User: The target is a DUF3806 domain-containing protein from an Alphaproteobacteria bacterium, possibly a single domain of it: MQALTKDDLARLETARMVVSDLVRAQLGDAAASSIDLAVLQTLLDRKVPAPDETYKLQCMGIVFGDLLCARTRFEWRIVDDEYGRDPTLVYSGKAFQFNVLTAISKRVENGEDIDLVDMADWALERAEAGAGAEVH

The starting design is a 78-residue minibinder: NSPLEFEGKSPEEVIRELARRVVAELEEVERRHPGLSKYRLRNIMYNHIFRQLVKAGVPPAQYFDAVQKEAERLLAEQ

Modelled complex:
């Protein structure tokens, strides 16, 4: 578990810009300046990004992670192992890790419905229980 | 290597070369870790694509999906 480097922070900022552009195109400037879970849910309900737009779906996961960090004890960290380098949420003082980059893209690619509020509630319940890393 | 490595190349040339590099890296991962699930390999591929795009100095928003599709095409031909 590592802190984010300058390049990691730039990756997150690029993702925020990508999502802001998607929101602006779909819902206008006001929504793009105040993105919340309902805004992200609206995009997903409209199939934006499309299921084959993997990078943009991962960007949605990063902004979802930002919203969790702003409202809860989740914090950004880096998991860097033989499988790659992922920005990951960890819950302060608990063992739980949540890979938000793939949480949305995996489900959309599989044709699954997503409810971001339910996903956030699930993550908080697991984090408070002290569960380890989760992969759905 | 430098941000100018691909100066003067068409987008199609950049995509093809970066996809080749991603496939080579994935083949090495599979060799070192046989039996990885499709899900894990896909996540590893996404990380390698992003790293290659950053090293090449090309915008991920414009290139990521095309590199992924080309890498998947190359893997299917093997």
């Amino acid at each position: 578990m590592q802190a984010l480097t300058k390049d990691d922070l730039a990756r997150l900022e690029t993702a925020r810009m990508v999502v802001s552009d998607l929101v602006r195109a779909q819902l206008g400037d006001a929504a793009a300046s105040s993105i919340d879970l309902a805004v992200l849910q609206t995009l997903l309900d409209r199939k934006v990004p499309a299921p084959d737009e993997t990078y943009k779906l991962q960007c949605m996961g990063i902004v979802f992670g930002d919203l969790l960090c702003a409202r809860t004890r989740f914090e950004w960290r880096i998991v860097d192992d033989e499988y790659g380098r992922d920005p990951t949420l960890v819950y302060s003082g608990k063992a739980f890790q949540f890979n938000v980059l793939t949480a949305i893209s995996k489900r959309v690619e599989n044709g699954e419905d997503i409810d971001l509020v339910d996903m956030a509630d699930w993550a908080l319940e697991r984090a408070e229980a002290g569960a380890g890393a989760e992969v759905h | 290597n430098s941000p100018l490595e691909f100066e003067g190349k068409s987008p199609e040339e950049v995509i093809r070369e970066l996809a080749r590099r991603v496939v080579a890296e994935l083949e090495e991962v599979e060799r070192r870790h046989p039996g990885l699930s499709k899900y894990r390999l896909r996540n590893i591929m996404y990380n390698h694509i992003f790293r290659q795009l950053v090293k090449a100095g090309v915008p991920p928003a414009q290139y990521f999906d095309a590199v992924q599709k080309e890498a998947e095409r190359l893997l299917a031909e093997q």

What does the site look like?

Advisor: The target presents helical residues including R11, T54, Y55, T102, K106, E109 and N110, strand residues D80 and G84 to D86, and loop residues including D52, E53, E82, Y83 and H136. The starting binder has no reliable placement on the target. All structures and effects on binding here are computed, not measured.

User: Is binding diminished by changing the binder's P to A at position 3?

Advisor: No, predicted binding is about the same. With either residue in this loop the binder's placement is uncertain, and the starting design stays.

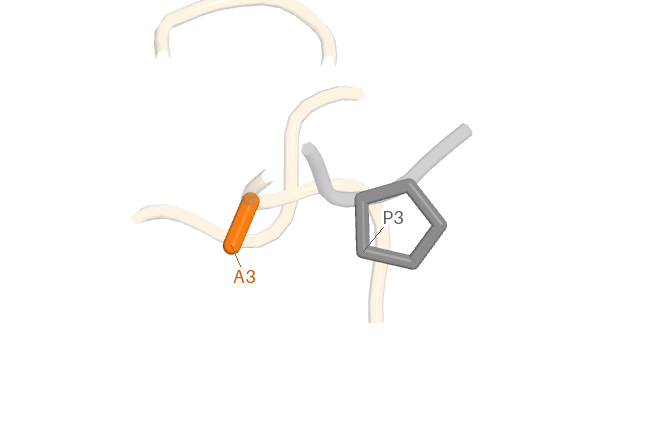
P to A at position 3, old binder overlaid on the new pose, with the old side chain gray, the new orange, and no target residue (blue elsewhere) close enough to show. Throughout, dashed lines are the polar contacts of just the one model drawn; the text counts only contacts that most of the models share.

User: Do N to D at position 47 and F to L at position 50 make a better or a worse binder?

Advisor: A worse one, as modelled. Both sit in helix 2, but without a dependable pose, contacts cannot explain the loss.

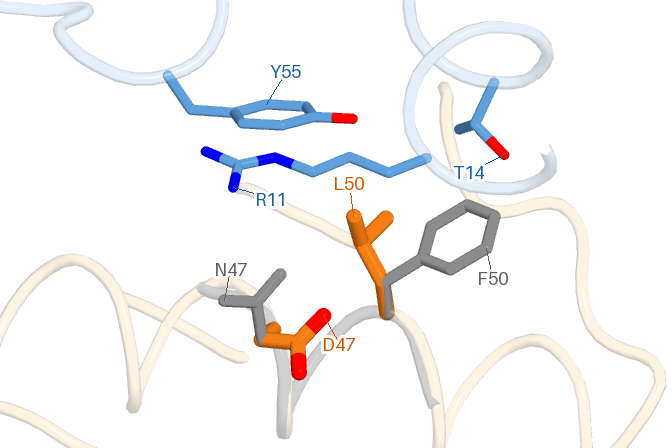
N to D at position 47 and F to L at position 50, old binder overlaid on the new pose, with target R11, T14 and Y55.

User: Does L to G at position 4 hurt binding?

Advisor: Yes, it is predicted to hurt. Glycine may loosen this loop, though neither design docks clearly enough to tell.

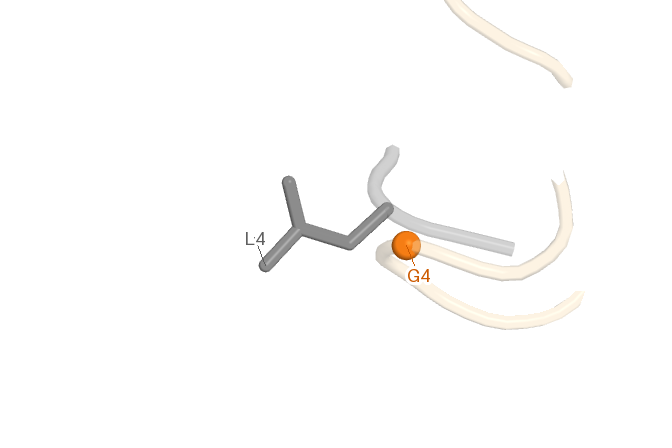
L to G at position 4, old binder overlaid on the new pose, with no target residue nearby.

User: Is binding diminished with F to Y at position 50?

Advisor: No, predicted binding is greatly enhanced. The binder now adopts a defined pose, with Y50 against target R11. The added hydroxyl may suit that charged neighbour while preserving the ring. This becomes the best design so far.

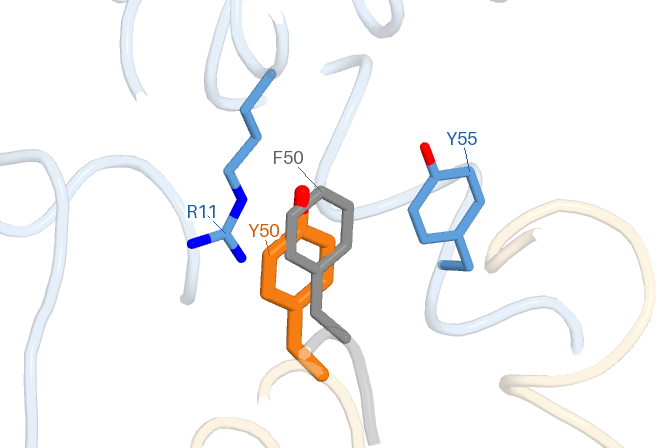
F to Y at position 50, with target R11 and Y55.

User: Is that design better or worse with Y to D at position 39 and A to F at position 61?

Advisor: Far worse, by prediction. Binder Y39 had hydrogen-bonded to target T102 and touched K106, while A61 in helix 3 lay against target Y55. The pose becomes uncertain, and neither substitution can be blamed alone.

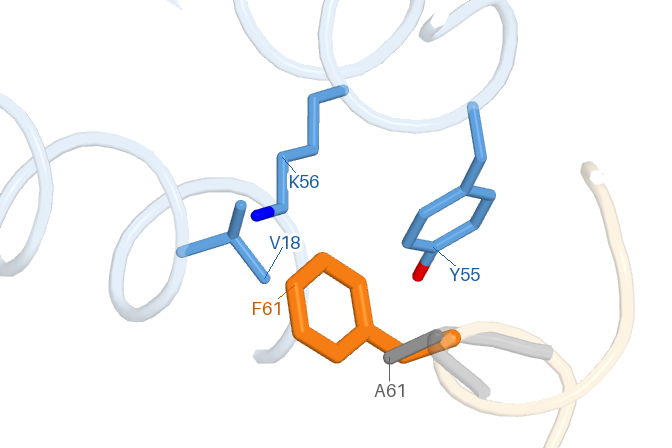
A to F at position 61, overlaid on the earlier pose, with target V18, Y55 and K56.

User: Does N to W at position 47 hurt?

Advisor: Yes, modelled binding weakens. Tryptophan still rests on target G84 and R85, but loses asparagine's hydrogen bonds to D86 and the R85 backbone, which probably matter here. Binder Y39 also loses its bond to target T102.

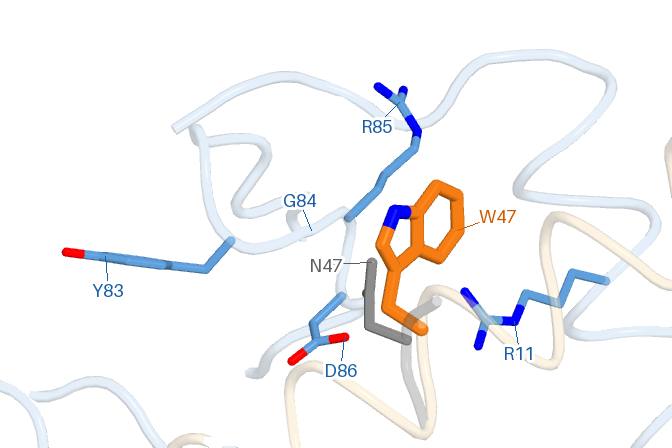
N to W at position 47, with target R11 and Y83 to D86.

User: Is binding diminished with N to S at position 47?

Advisor: No, it is predicted to be much stronger. Serine keeps the hydrogen bonds to target D86 and the R85 backbone. Binder H48 gains one to the backbone of target Y83, although Y39 loses its bond to target T102. A smaller side chain may let helix 2 settle against the strand. This is now the best design so far.

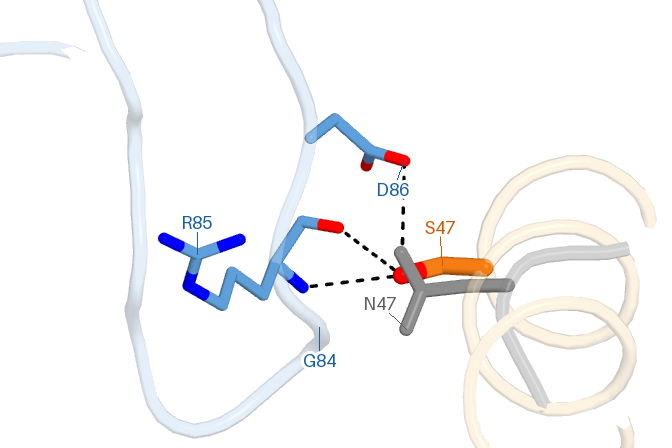
N to S at position 47, with target G84, R85 and D86.

User: Does A to L at position 61 make the binder better or worse?

Advisor: Neither; predicted binding stays comparable. Leucine keeps the contact with target Y55 and also reaches K56, without evident benefit, so alanine stays.

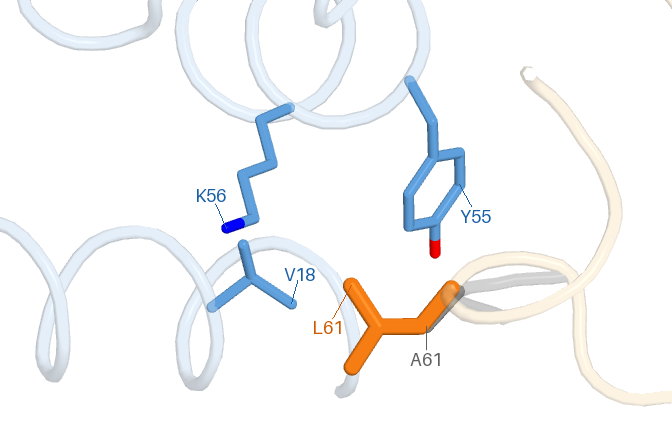
A to L at position 61, with target V18, Y55 and K56.

User: Does D to I at position 65 hurt binding?

Advisor: Yes, severely in the prediction. Binder D65, in helix 3, touches target E53 and hydrogen-bonds to the backbone of T54 and Y55. Isoleucine's side chain cannot make those bonds, which may explain why no clear pose remains.

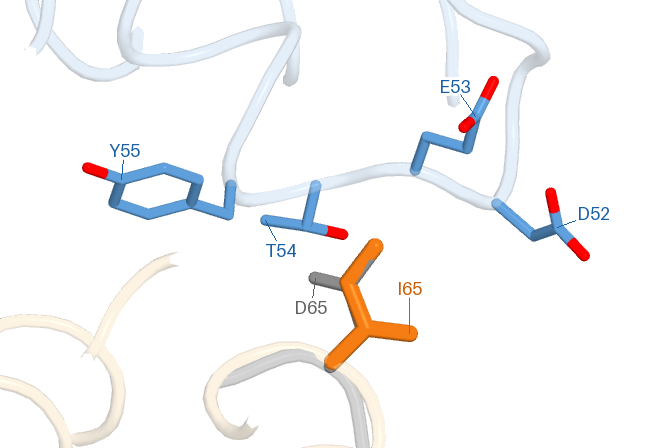
D to I at position 65, overlaid on the earlier pose, with target D52 to Y55.

User: Is binding diminished with Y to N at position 50?

Advisor: Yes, computed binding falls. Asparagine still touches target R11 and adds a hydrogen bond to it, while binder R51 gains a salt bridge to target D80. These gains do not explain the decline; perhaps tyrosine's broad ring matters more.

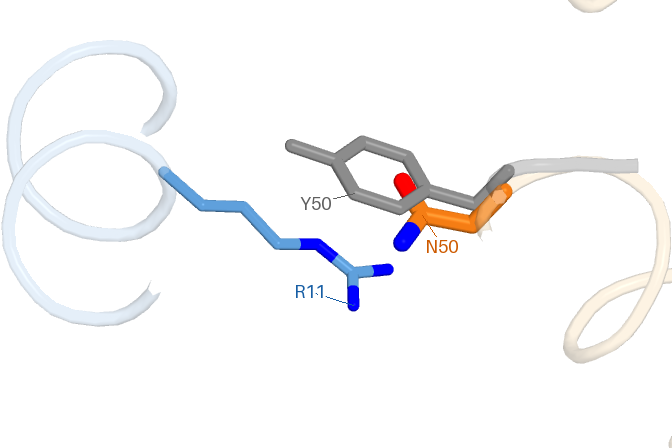
Y to N at position 50, with target R11.

User: Is the binder better or worse with R to Y at position 40?

Advisor: Much worse, as modelled. Binder R40 in helix 2 lies against target Y83, and with tyrosine the placement becomes unreliable. A rigid ring may fit poorly where flexible arginine sits.

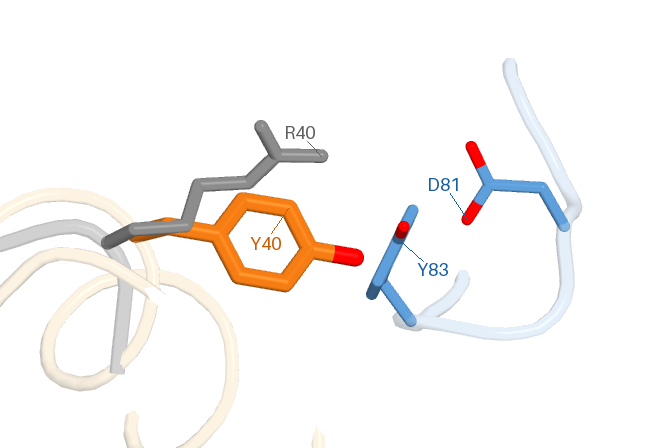
R to Y at position 40, overlaid on the earlier pose, with target D81 and Y83.

User: Does D to F at position 65 hurt?

Advisor: Yes, predicted binding drops sharply. No convincing pose remains. Like isoleucine, phenylalanine cannot replace aspartate's hydrogen bonds to the target backbone.

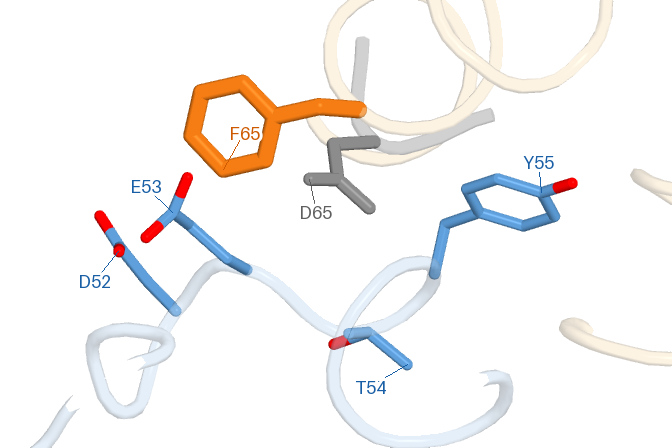
D to F at position 65, with target D52 to Y55.

User: Is binding diminished in the variant with Y to Q at position 50 and D to H at position 65?

Advisor: Yes, greatly, by prediction. Glutamine still meets target R11, but histidine shifts to target D52 and its backbone, giving up the bonds to T54 and Y55. Binder Q68 also stops resting on target T54. Either substitution could contribute.

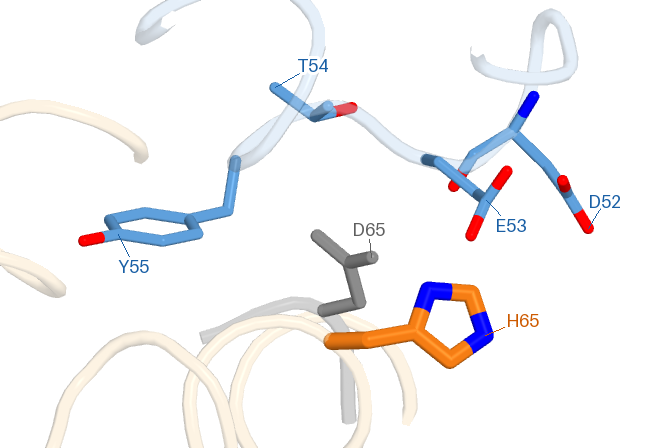
D to H at position 65, with target D52 to Y55.

User: Does D to E at position 65 give a better or a worse binder?

Advisor: A worse one, as computed. Glutamate keeps the same contacts with target E53, T54 and Y55, so they do not explain it. Its extra length may strain the hydrogen-bond geometry.

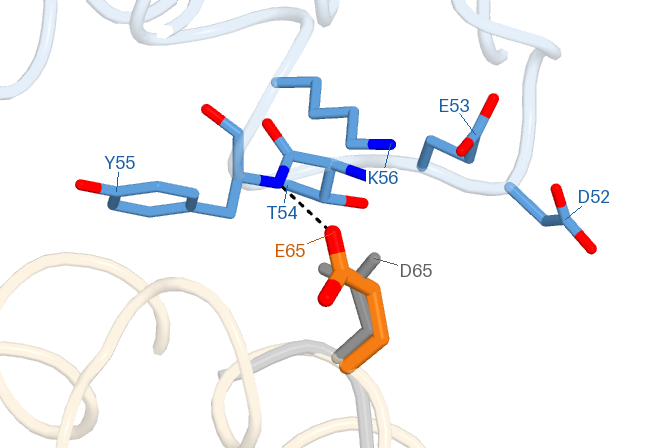
D to E at position 65, with target D52 to K56.

User: Does L to I at position 36 hurt binding?

Advisor: Yes, it is expected to hurt. Both side chains reach from a binder loop to target Y83, leaving the cause unclear. Isoleucine's branching near the backbone may fit less comfortably.

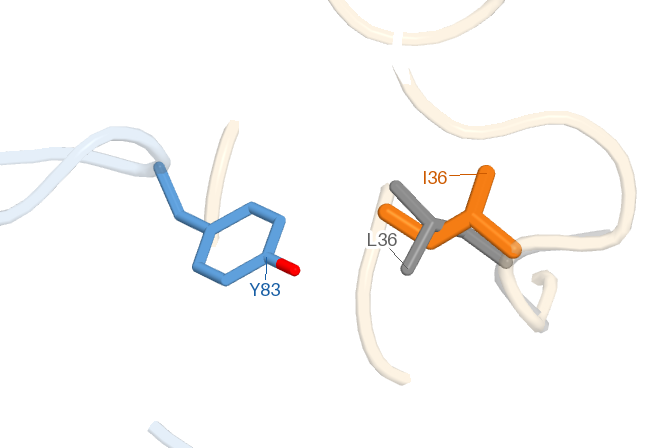
L to I at position 36, with target Y83.

User: Is binding diminished with Y to N at position 39 and Q to K at position 68?

Advisor: No, predicted binding is enhanced. Binder N39 keeps the hydrogen bond to target N110 and adds contact with K106. Binder K68, in helix 3, retains the packing and hydrogen bond with target T54 and adds a bond to the D52 backbone. Its positive charge may suit that acidic loop, but neither substitution is tested alone. Both enter the best design so far.

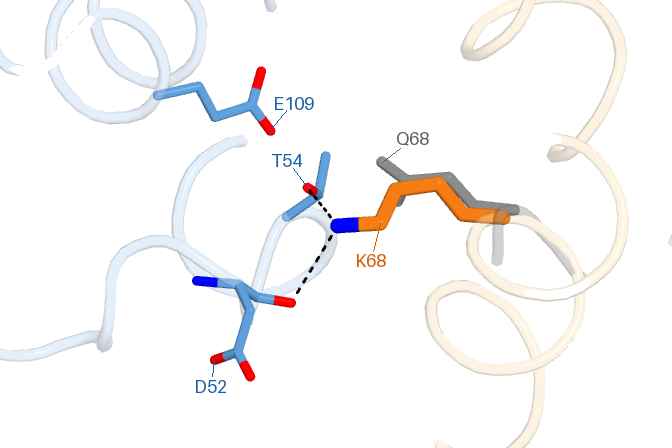
Q to K at position 68, with target D52, T54 and E109.

User: Is the binder better or worse with H to K at position 48 and A to L at position 61?

Advisor: Far worse, as predicted. The pose changes: lysine loses histidine's bond to the backbone of target Y83 and finds no stable partner, while position 61 moves from target Y55 to D21 and L22. Leucine alone is tolerated in an earlier design, so suspicion falls on lysine or the combination.

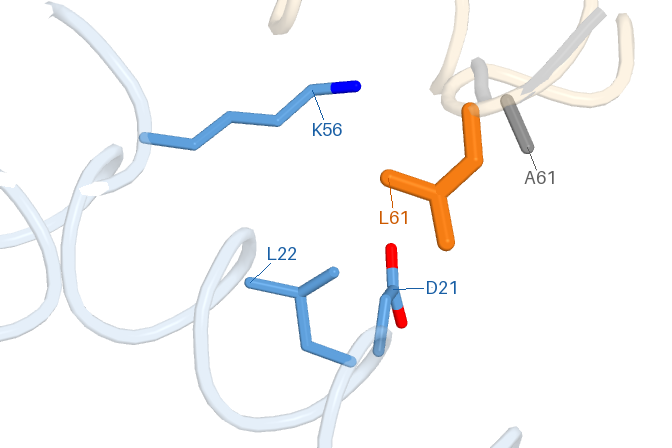
A to L at position 61, old binder overlaid on the new pose, with target D21, L22 and K56.

User: Does V to I at position 29 hurt?

Advisor: No, modelled binding is essentially unchanged. Valine in helix 1 only grazes target E82 and Y83. Isoleucine meets Y83 more fully, to no clear advantage, so valine stays.

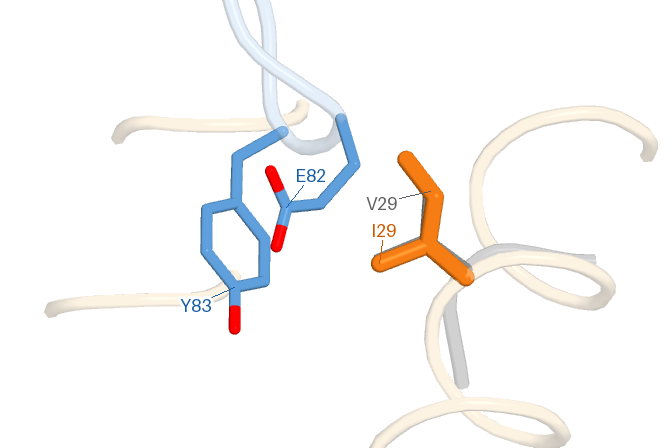
V to I at position 29, with target E82 and Y83.

User: Is binding diminished with H to N at position 33 and D to F at position 65?

Advisor: Yes, predicted binding is far weaker. Binder loop residue H33 had rested on target E82 and Y83, and the variant cannot be reliably placed. Phenylalanine at 65 is very damaging alone, so it could account for this without any harm from asparagine.

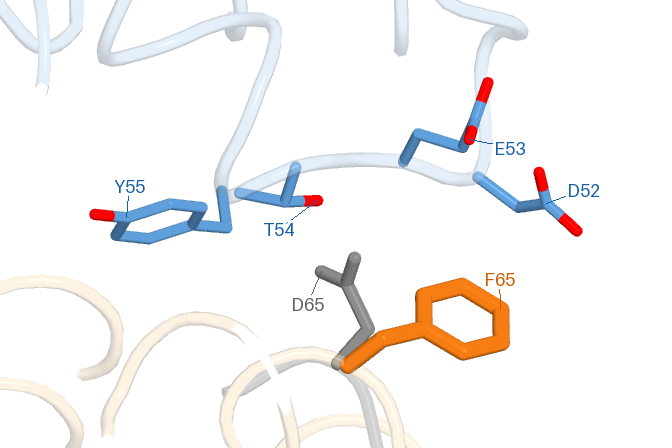
D to F at position 65, overlaid on the earlier pose, with target D52 to Y55.

User: Which design is best overall?

Advisor: The predictions favor this sequence: NSPLEFEGKSPEEVIRELARRVVAELEEVERRHPGLSKNRLRNIMYSHIYRQLVKAGVPPAQYFDAVKKEAERLLAEQ

It carries Y to N at position 39, N to S at position 47, F to Y at position 50 and Q to K at position 68. Its interface is confidently modelled, and its predicted binding is far better than the starting design's.

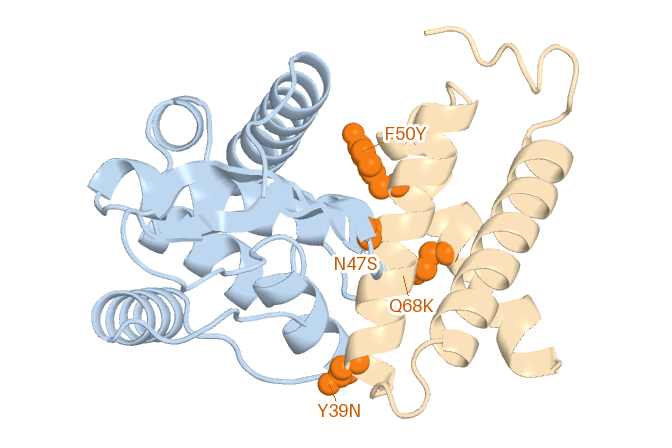
The final complex, target pale blue and binder pale orange, with side chains that differ from the start as orange spheres.

User: What does this target want from a binder?

Advisor: The predictions favor an interface carried by helices 2 and 3, with polar side chains sized to reach the target's backbone. In helix 2, that means small S47 at target R85 and D86, and probably H48 at target Y83, alongside aromatic, hydroxyl-bearing Y50 against target R11. Binder H33, L36, R40 and I44 surround target Y83. Binder N39, R42, N43 and Y46 add polar contacts around target E109, N110 and H136, though their separate contributions are untested.

In helix 3, the predictions favor short, acidic D65 at the backbone of target T54 and Y55. Binder P60, A61 and F64 give target Y55 a nonpolar surface, and K68, favored together with N39, reaches target D52 and T54.

They disfavor hydrophobic or longer residues at 65, tryptophan at 47, phenylalanine or asparagine at 50, tyrosine at 40 and isoleucine at 36. Slightly larger nonpolar side chains at 29 or 61 add contact without improving predicted binding.